Engineer: The target is a JAB domain-containing protein from Cyanophyceae: MNPFIGYHLATSNNFPPYSQKLQEYWLAANGLFLRSHRRELEICLQIAQTQVAGLQPLEPYFRLKVPKVPSQAIAEIINAASINPQQEILFYLGVTNNQWWCHTPLQTASSTHVLSLESALDKSYTDSFVEMHSHGTLAAYPSSADNQEEKGKFRVFAIIGTLNTIPTIYTRIGIYNHFFDINPNQIFELPPQVKCLN

The starting design is a 79-residue minibinder: MKVQAYKDDDGNRVFLSTLTAKSGRQLIILFLQDKDDPGDYFIGLFDDDDMTDEEFEELEEFSEEFLQKLKDHPELNPN

Here is the predicted structure of the unmutated complex.
């Protein structure tokens, strides 16, 4: 058994305090739930729907513990990505002292992929919470390469695209081995010209 | 024994199964298959407090048999 993963039956309709586990699976009367937390986010998502007699139902939640990313930061990212929309670009976003910062890592990119050349141990990465990249003029849906690079992390991932027409954004939360689509408005204060894909 | 199969939002296969041990204890088992690495399963056990060595042995035998059955019978997987 992995010592960093918890497995619980819902015998009460209240969650106990978080343990030292990275993630927890909860089987409830109304389904299977994934629960996790980090400094910026407390989350409980239903990953399967089922009915289990003798257990209590649970309610999902998404509790952002930091301010949303301000619209000015998103506007600046769109502007930066629009300078060369034929090429992908990657940004790391994090919060220090309740203020969002944006770091553009040293990177290699093409029209169809982007890769940071910086160490995953650098504080610019480890202190960040959101990874955002641009598909330029292409649609903002994740590719198989995006899936491979993002899997195994607990972070918000966002993609912007169609920058030559109406800028679009796609957002998901990665919780180690899981991805969940989320409404971008749960994380971002979007500029009015940006269209949500999810 | 009942097996319930699901896919999560990103297409991973989730199986919930029960095993009644010889002791009478019910074991509720999670099998989570990665859609991108179908030979790789996470195995979780709900309510494992005070399990005996014999119950763990039964769990291991059941888990090996179940995973082999999934490999031999792909029609049991959800679409």
């Amino acid at each position: 058994m992995n010592p960093f993963i918890g497995y619980h039956l819902a015998t009460s309709n209240n969650f106990p305090p978080y343990s030292q586990k990275l993630q927890e699976y909860w089987l409830a009367a109304n389904g299977l739930f994934l629960r996790s937390h980090r400094r910026e986010l407390e989350i409980c998502l239903q990953i399967a729907q089922t009915q289990v007699a003798g257990l209590q139902p649970l309610e999902p939640y998404f509790r952002l513990k930091v301010p949303k990313v301000p619209s000015q930061a998103i506007a600046e990212i769109i502007n930066a990505a629009s300078i060369n929309p034929q090429q992908e670009i990657l940004f790391y976003l994090g919060v220090t002292n309740n203020q969002w910062w944006c770091h553009t890592p040293l990177q290699t990119a093409s029209s169809t992929h982007v890769l940071s050349l910086e160490s995953a141990l650098d504080k610019s990465y480890t202190d960040s919470f959101v990874e955002m990249h641009s598909h330029g003029t292409l649609a903002a849906y994740p590719s198989s390469a995006d899936n491979q690079e993002e899997k195994g992390k607990f972070r918000v991932f966002a993609i912007i695209g169609t920058l030559n027409t109406i800028p679009t954004i796609y957002t998901r939360i990665g919780i180690y081995n899981h991805f969940f689509d989320i409404n971008p408005n749960q994380i971002f204060e979007l500029p009015p010209q940006v269209k949500c894909l999810n | 024994m009942k097996v319930q199969a699901y896919k999560d939002d990103d297409g991973n296969r989730v199986f919930l199964s029960t095993l009644t041990a010889k002791s009478g204890r019910q074991l509720i088992i999670l099998f989570l298959q990665d859609k991108d690495d179908p030979g790789d399963y996470f195995i979780g056990l709900f309510d494992d407090d005070d399990m005996t060595d014999e119950e763990f042995e039964e769990l291991e035998e059941f888990s090996e048999e179940f995973l082999q059955k999934l490999k031999d019978h792909p029609e049991l997987n959800p679409n």

Where do they meet?

Analyst: Mostly along target strands bearing Tyr7, Leu9, Tyr25, Leu27, Ile47 and His178 to Phe180, with Thr50, Lys151 and Asn177 in loops. Every structure and outcome here is a model's prediction, not a measurement.

Engineer: Does the mutant with leucine in place of binder Phe46 show enhanced affinity?

Analyst: No, predicted affinity is greatly diminished. Phe46 reaches from a loop to target Tyr7, His8, Leu9, Tyr25 and Leu27. With leucine, no reliable binding arrangement emerges, suggesting that hydrophobicity alone cannot replace the ring.

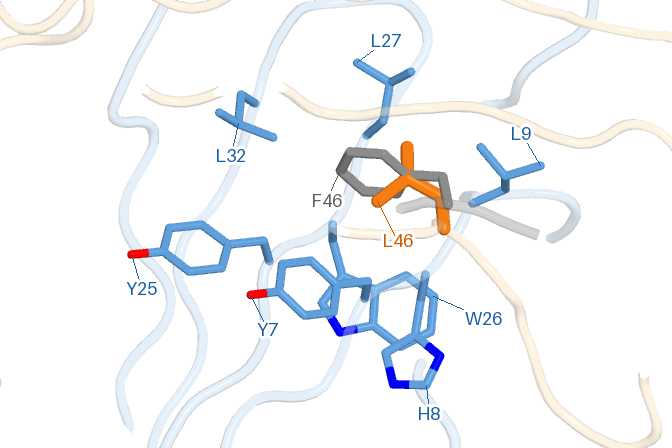
Leucine in place of Phe46 by target Tyr7, Leu9 and Tyr25, with the old side chain gray, the new one orange and target residues blue. Throughout, dashed lines are the polar contacts of just the one model drawn; a bond that most other predictions lack is treated as absent in the text.

Engineer: Can you tell me whether arginine in place of Phe46 improves affinity?

Analyst: No, predicted affinity drops sharply. The binder cannot be placed with confidence, probably because a charge suits this largely nonpolar patch poorly.

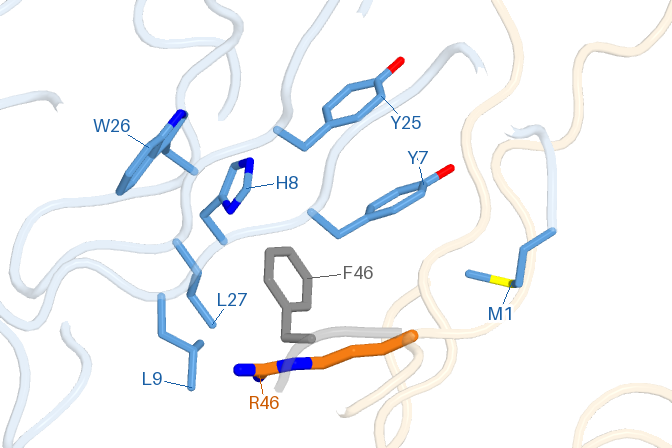
Arginine in place of Phe46, overlaid on the earlier pose, by target Tyr7, Leu9 and Tyr25.

Engineer: Weaker or stronger: lysine in place of Phe46?

Analyst: Much weaker, as modelled. The complex is again uncertain. A flexible, charged chain presumably cannot supply the flat face that phenylalanine offers the target's tyrosines.

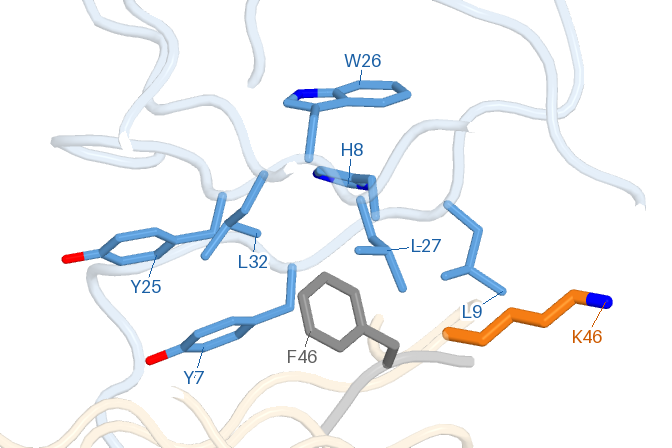
Lysine in place of Phe46, by target Tyr7, Tyr25 and Leu27.

Engineer: With leucine in place of Lys7, phenylalanine in place of Leu16 and leucine in place of Phe46, would the binder hold more firmly?

Analyst: No, far less firmly, by prediction. Beforehand, Lys7 on the first strand only grazes target Ile47, and Leu16 on the second grazes target Leu27 and Thr50. The mutant has no dependable pose. Leucine at 46 is very damaging alone, so the other mutations cannot be judged.

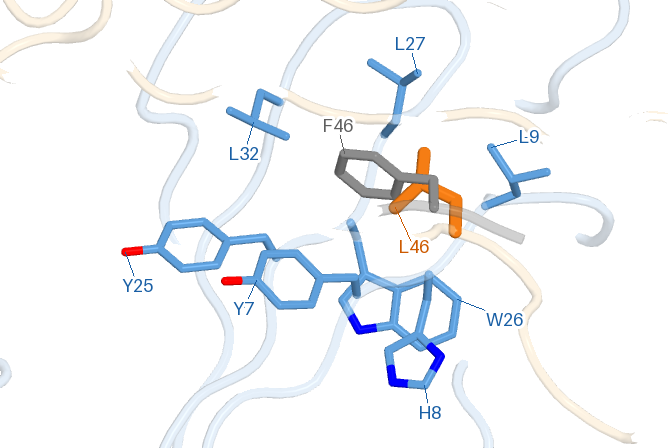
Leucine in place of Phe46 in the triple mutant, by target Tyr7, Leu9 and Tyr25.

Engineer: Does glutamine in place of Asp10 enhance affinity?

Analyst: No, computed affinity is comparable. This loop residue still rests against target Phe179 but loses its hydrogen bond to that backbone. Binder Leu32 gains contact with target Tyr25, perhaps compensating. The start remains the working design.

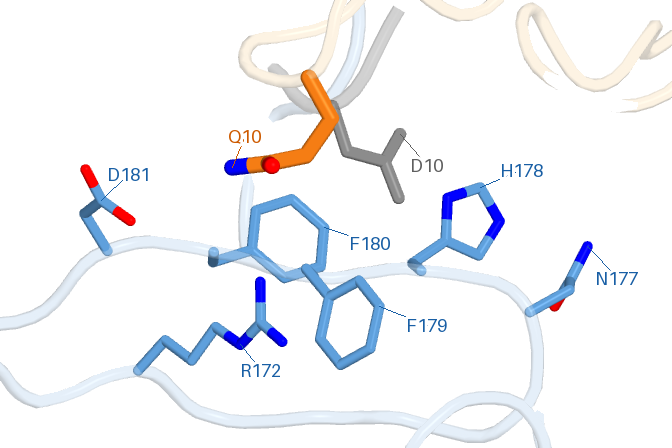
Glutamine in place of Asp10, by target His178, Phe179 and Phe180.

Engineer: Does aspartate in place of Phe42 improve affinity?

Analyst: Yes, predicted affinity improves, and this becomes the working design. On the fourth strand, Phe42 has no lasting target contact, while aspartate just brushes target Asn177. Binder Leu32 also settles against target Tyr25. A small polar group may suit this spot better than an unused ring.

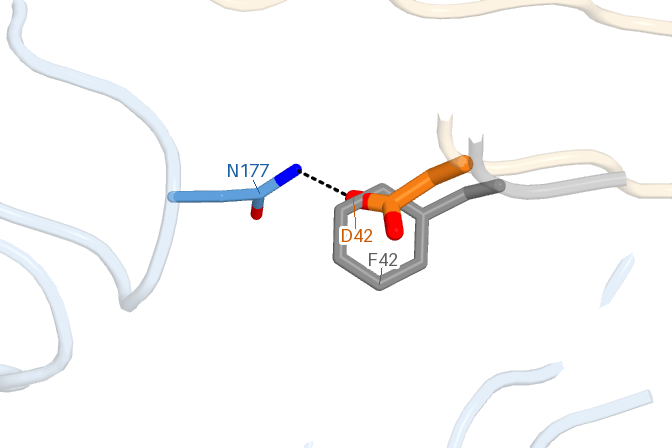
Aspartate in place of Phe42, by target Asn177.

Engineer: Weaker or stronger: glutamine in place of Asp9, asparagine in place of Asp10 and leucine in place of Phe31?

Analyst: Much stronger in the prediction, and all three carry forward. Asp9 has no stable contact in the working design, whereas Gln9 lies against target Phe180 and hydrogen-bonds to the backbone of target Asp181. Position 10 trades packing against target Phe179 for a bond to its backbone. Position 31, on the third strand, has no consistent target contact either way.

Elsewhere, binder Tyr6 bonds to the backbone of target Gln51 and binder Leu16 meets target Thr50, while binder Ile28 leaves target Leu9. Amides can donate hydrogen bonds that aspartate cannot, which may help the loop, but no single mutation can take the credit.

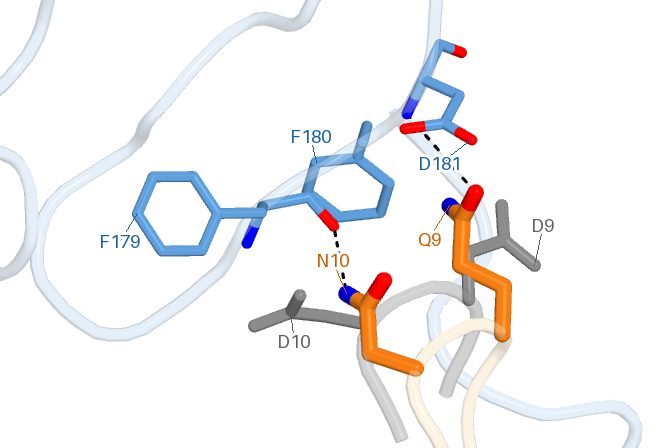
Glutamine in place of Asp9 and asparagine in place of Asp10, by target Phe179, Phe180 and Asp181.

Engineer: With valine in place of Gly44, would the binder hold more firmly?

Analyst: No, less firmly, as modelled. This fourth-strand glycine only skims target Met1 and Tyr7. Valine presses against that tyrosine, but binder Leu30 loses target Tyr7 and Tyr25, and binder Gln9 shifts from target Asp181 to Ile47. The added bulk may disturb neighbouring packing.

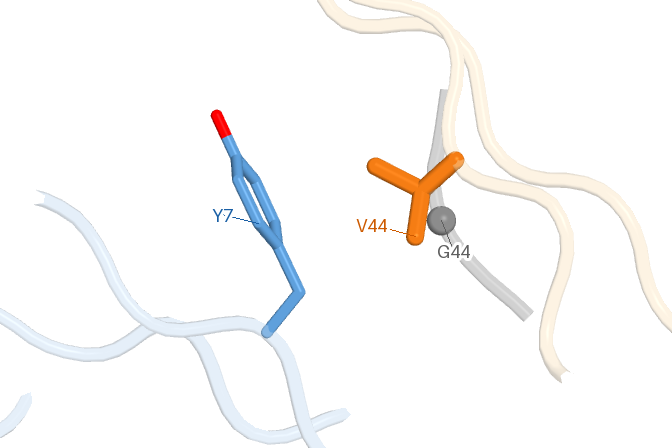
Valine in place of Gly44 by target Tyr7, with the old binder overlaid on the new pose.

Engineer: Does serine in place of Asp42 enhance affinity over the working design?

Analyst: No, expected affinity is comparable, so aspartate stays. In the working design it now hydrogen-bonds to target Asn177, while serine makes no lasting contact. That bond appears dispensable.

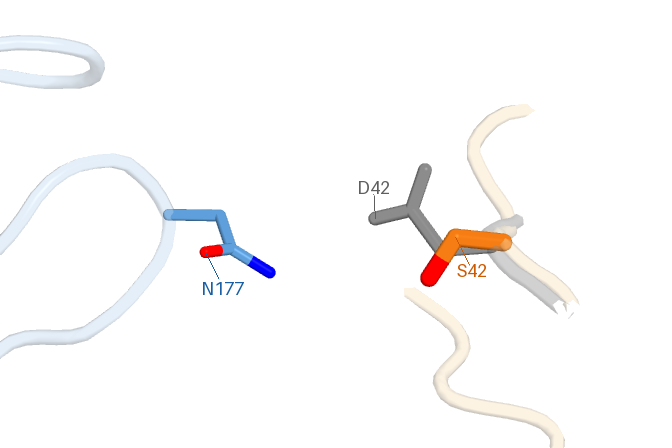
Serine in place of Asp42, by target Asn177.

Engineer: Can you say whether asparagine in place of Val14 improves affinity?

Analyst: No, predicted affinity drops. Val14, on the second strand, lightly touches target Leu32, Ile47 and Ala48. Asparagine loses the touch on Ile47, binder Asp8 also leaves that residue, and binder Tyr6 loses target Gln49 and Gln51. Despite new hydrogen bonds from binder Gln4 and Gln9, a polar amide seems ill suited to these nonpolar surroundings.

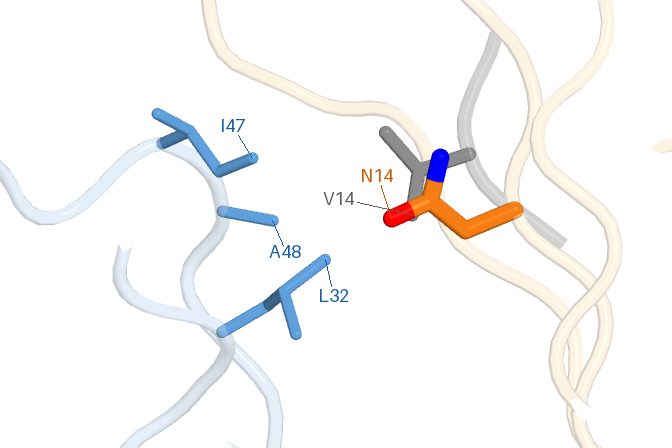
Asparagine in place of Val14, by target Leu32, Ile47 and Ala48.

Engineer: Weaker or stronger: threonine in place of Tyr6, tyrosine in place of Gln9 and tyrosine in place of Leu45?

Analyst: Weaker, by prediction. Tyr6 spans target Ala48 to Gln51, whereas threonine keeps only Ala48. Tyr9 retains target Phe180 but lacks the bond to Asp181. Position 45, on the fourth strand, exchanges packing against target Met1 for a glancing contact with Tyr7. The losses may outweigh binder Asp48's new packing and backbone bond with target Tyr7, though the mutations' effects cannot be separated.

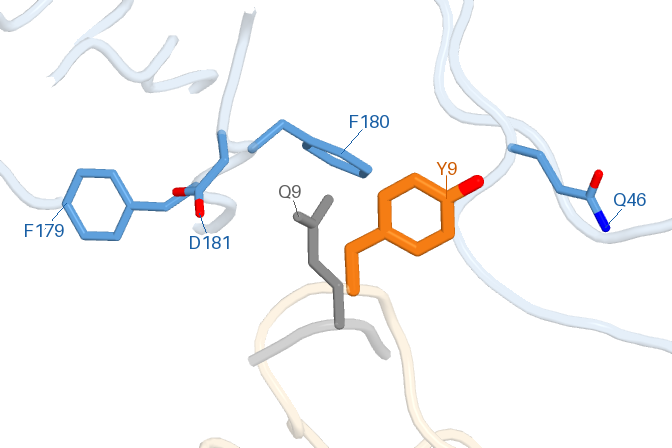
Tyrosine in place of Gln9, by target Phe180 and Asp181.

Engineer: With phenylalanine in place of Gln9, tyrosine in place of Gly44 and histidine in place of Leu45, would the grip be firmer?

Analyst: No, the predicted grip is far looser. The original residues contact target Phe180, Asp181 and Met1, but the mutant gives no trustworthy complex to compare. Crowding at 44 would fit the valine result, although any of the three could contribute.

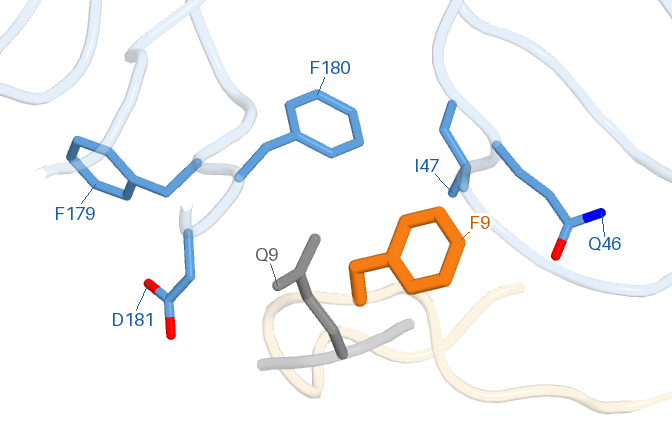
Phenylalanine in place of Gln9, overlaid on the earlier pose, by target Ile47, Phe180 and Asp181.

Engineer: Is affinity enhanced by phenylalanine in place of Tyr6, proline in place of Leu45 and lysine in place of Ser63?

Analyst: No, modelled affinity is comparable, and none is kept. Phe6 holds target Ala48 and Thr50 while losing Gln49 and the Gln51 bond. Pro45 still meets target Met1, which Lys63 grazes from the helix, where serine has no regular contact. The ring at 6 may matter more than its hydroxyl, though this mutant does not isolate it.

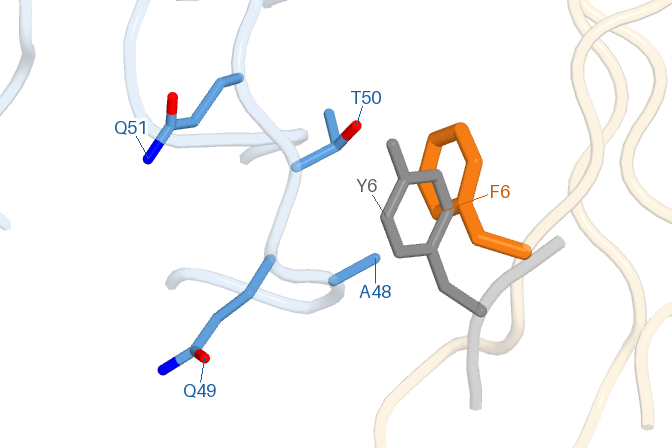
Phenylalanine in place of Tyr6, by target Ala48, Gln49, Thr50 and Gln51.

Engineer: Does alanine in place of Leu45 improve affinity?

Analyst: Yes, predicted affinity improves, and alanine joins the working design. It gives up leucine's packing against target Met1 and only brushes target Tyr7. Binder Gln9 loses its bond to target Asp181 but gains packing and a backbone pairing with target Ile47, plus a bond to the backbone of Phe179. A smaller side chain may let the binder seat differently, but the local contacts do not explain the gain.

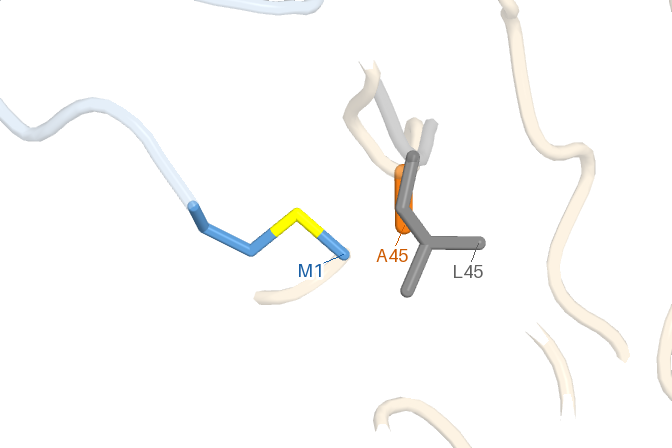
Alanine in place of Leu45, by target Met1.

Engineer: Weaker or stronger: threonine in place of Asp42?

Analyst: Neither, as computed, so aspartate remains. Threonine replaces the hydrogen bond to target Asn177 with faint contacts to target Ile5, Tyr7 and Asn177. As with serine, this suggests that several small polar residues serve here.

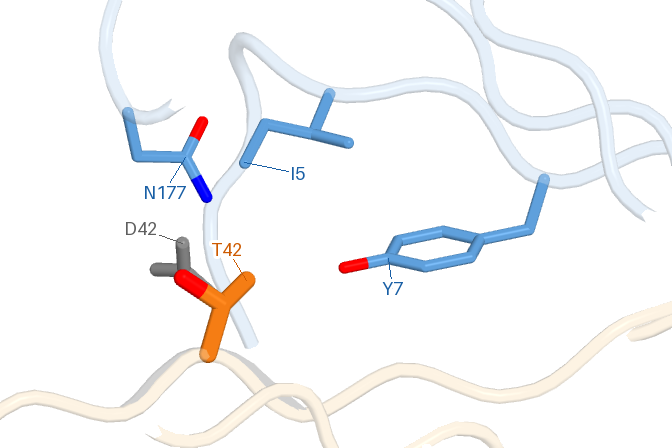
Threonine in place of Asp42, by target Ile5, Tyr7 and Asn177.

Engineer: Which design is best overall?

Analyst: The one carrying Gln9, Asn10, Leu31, Asp42 and Ala45. It has a confidently modelled interface and is predicted to bind far better than the start: MKVQAYKDQNGNRVFLSTLTAKSGRQLIILLLQDKDDPGDYDIGAFDDDDMTDEEFEELEEFSEEFLQKLKDHPELNPN

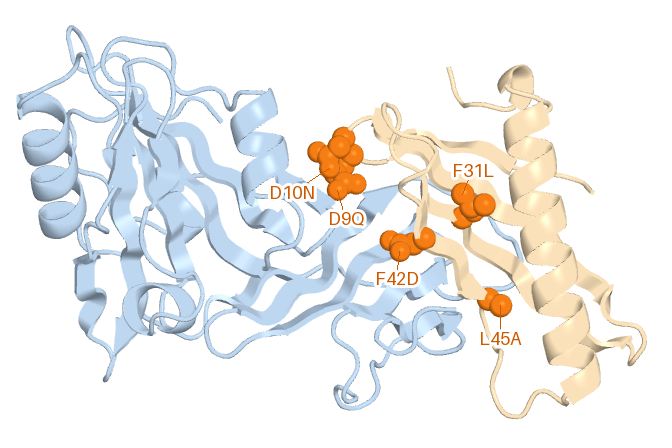
The final complex, with the target pale blue, the binder pale orange and side chains that differ from the start as orange spheres.

Engineer: What does this target want from a binder?

Analyst: The predictions favor phenylalanine at binder position 46, against target Tyr7, His8, Leu9, Tyr25 and Leu27, supported by binder Leu16, Ile28, Leu30 and Leu32. They also appear to favor an aromatic ring at 6 beside target Thr50, and neutral amides at 9 and 10 along target Ile47, Phe179 and Phe180, though that evidence comes from combined mutations. Binder Asp34 and Asp40 form salt bridges with target Lys151, but their importance is untested.

Small residues are preferred on the fourth strand: a polar one at 42, glycine at 44 and alanine at 45. The predictions argue against leucine or a positive charge at 46, added bulk at 44, and a polar amide at 14, where nonpolar valine fares better.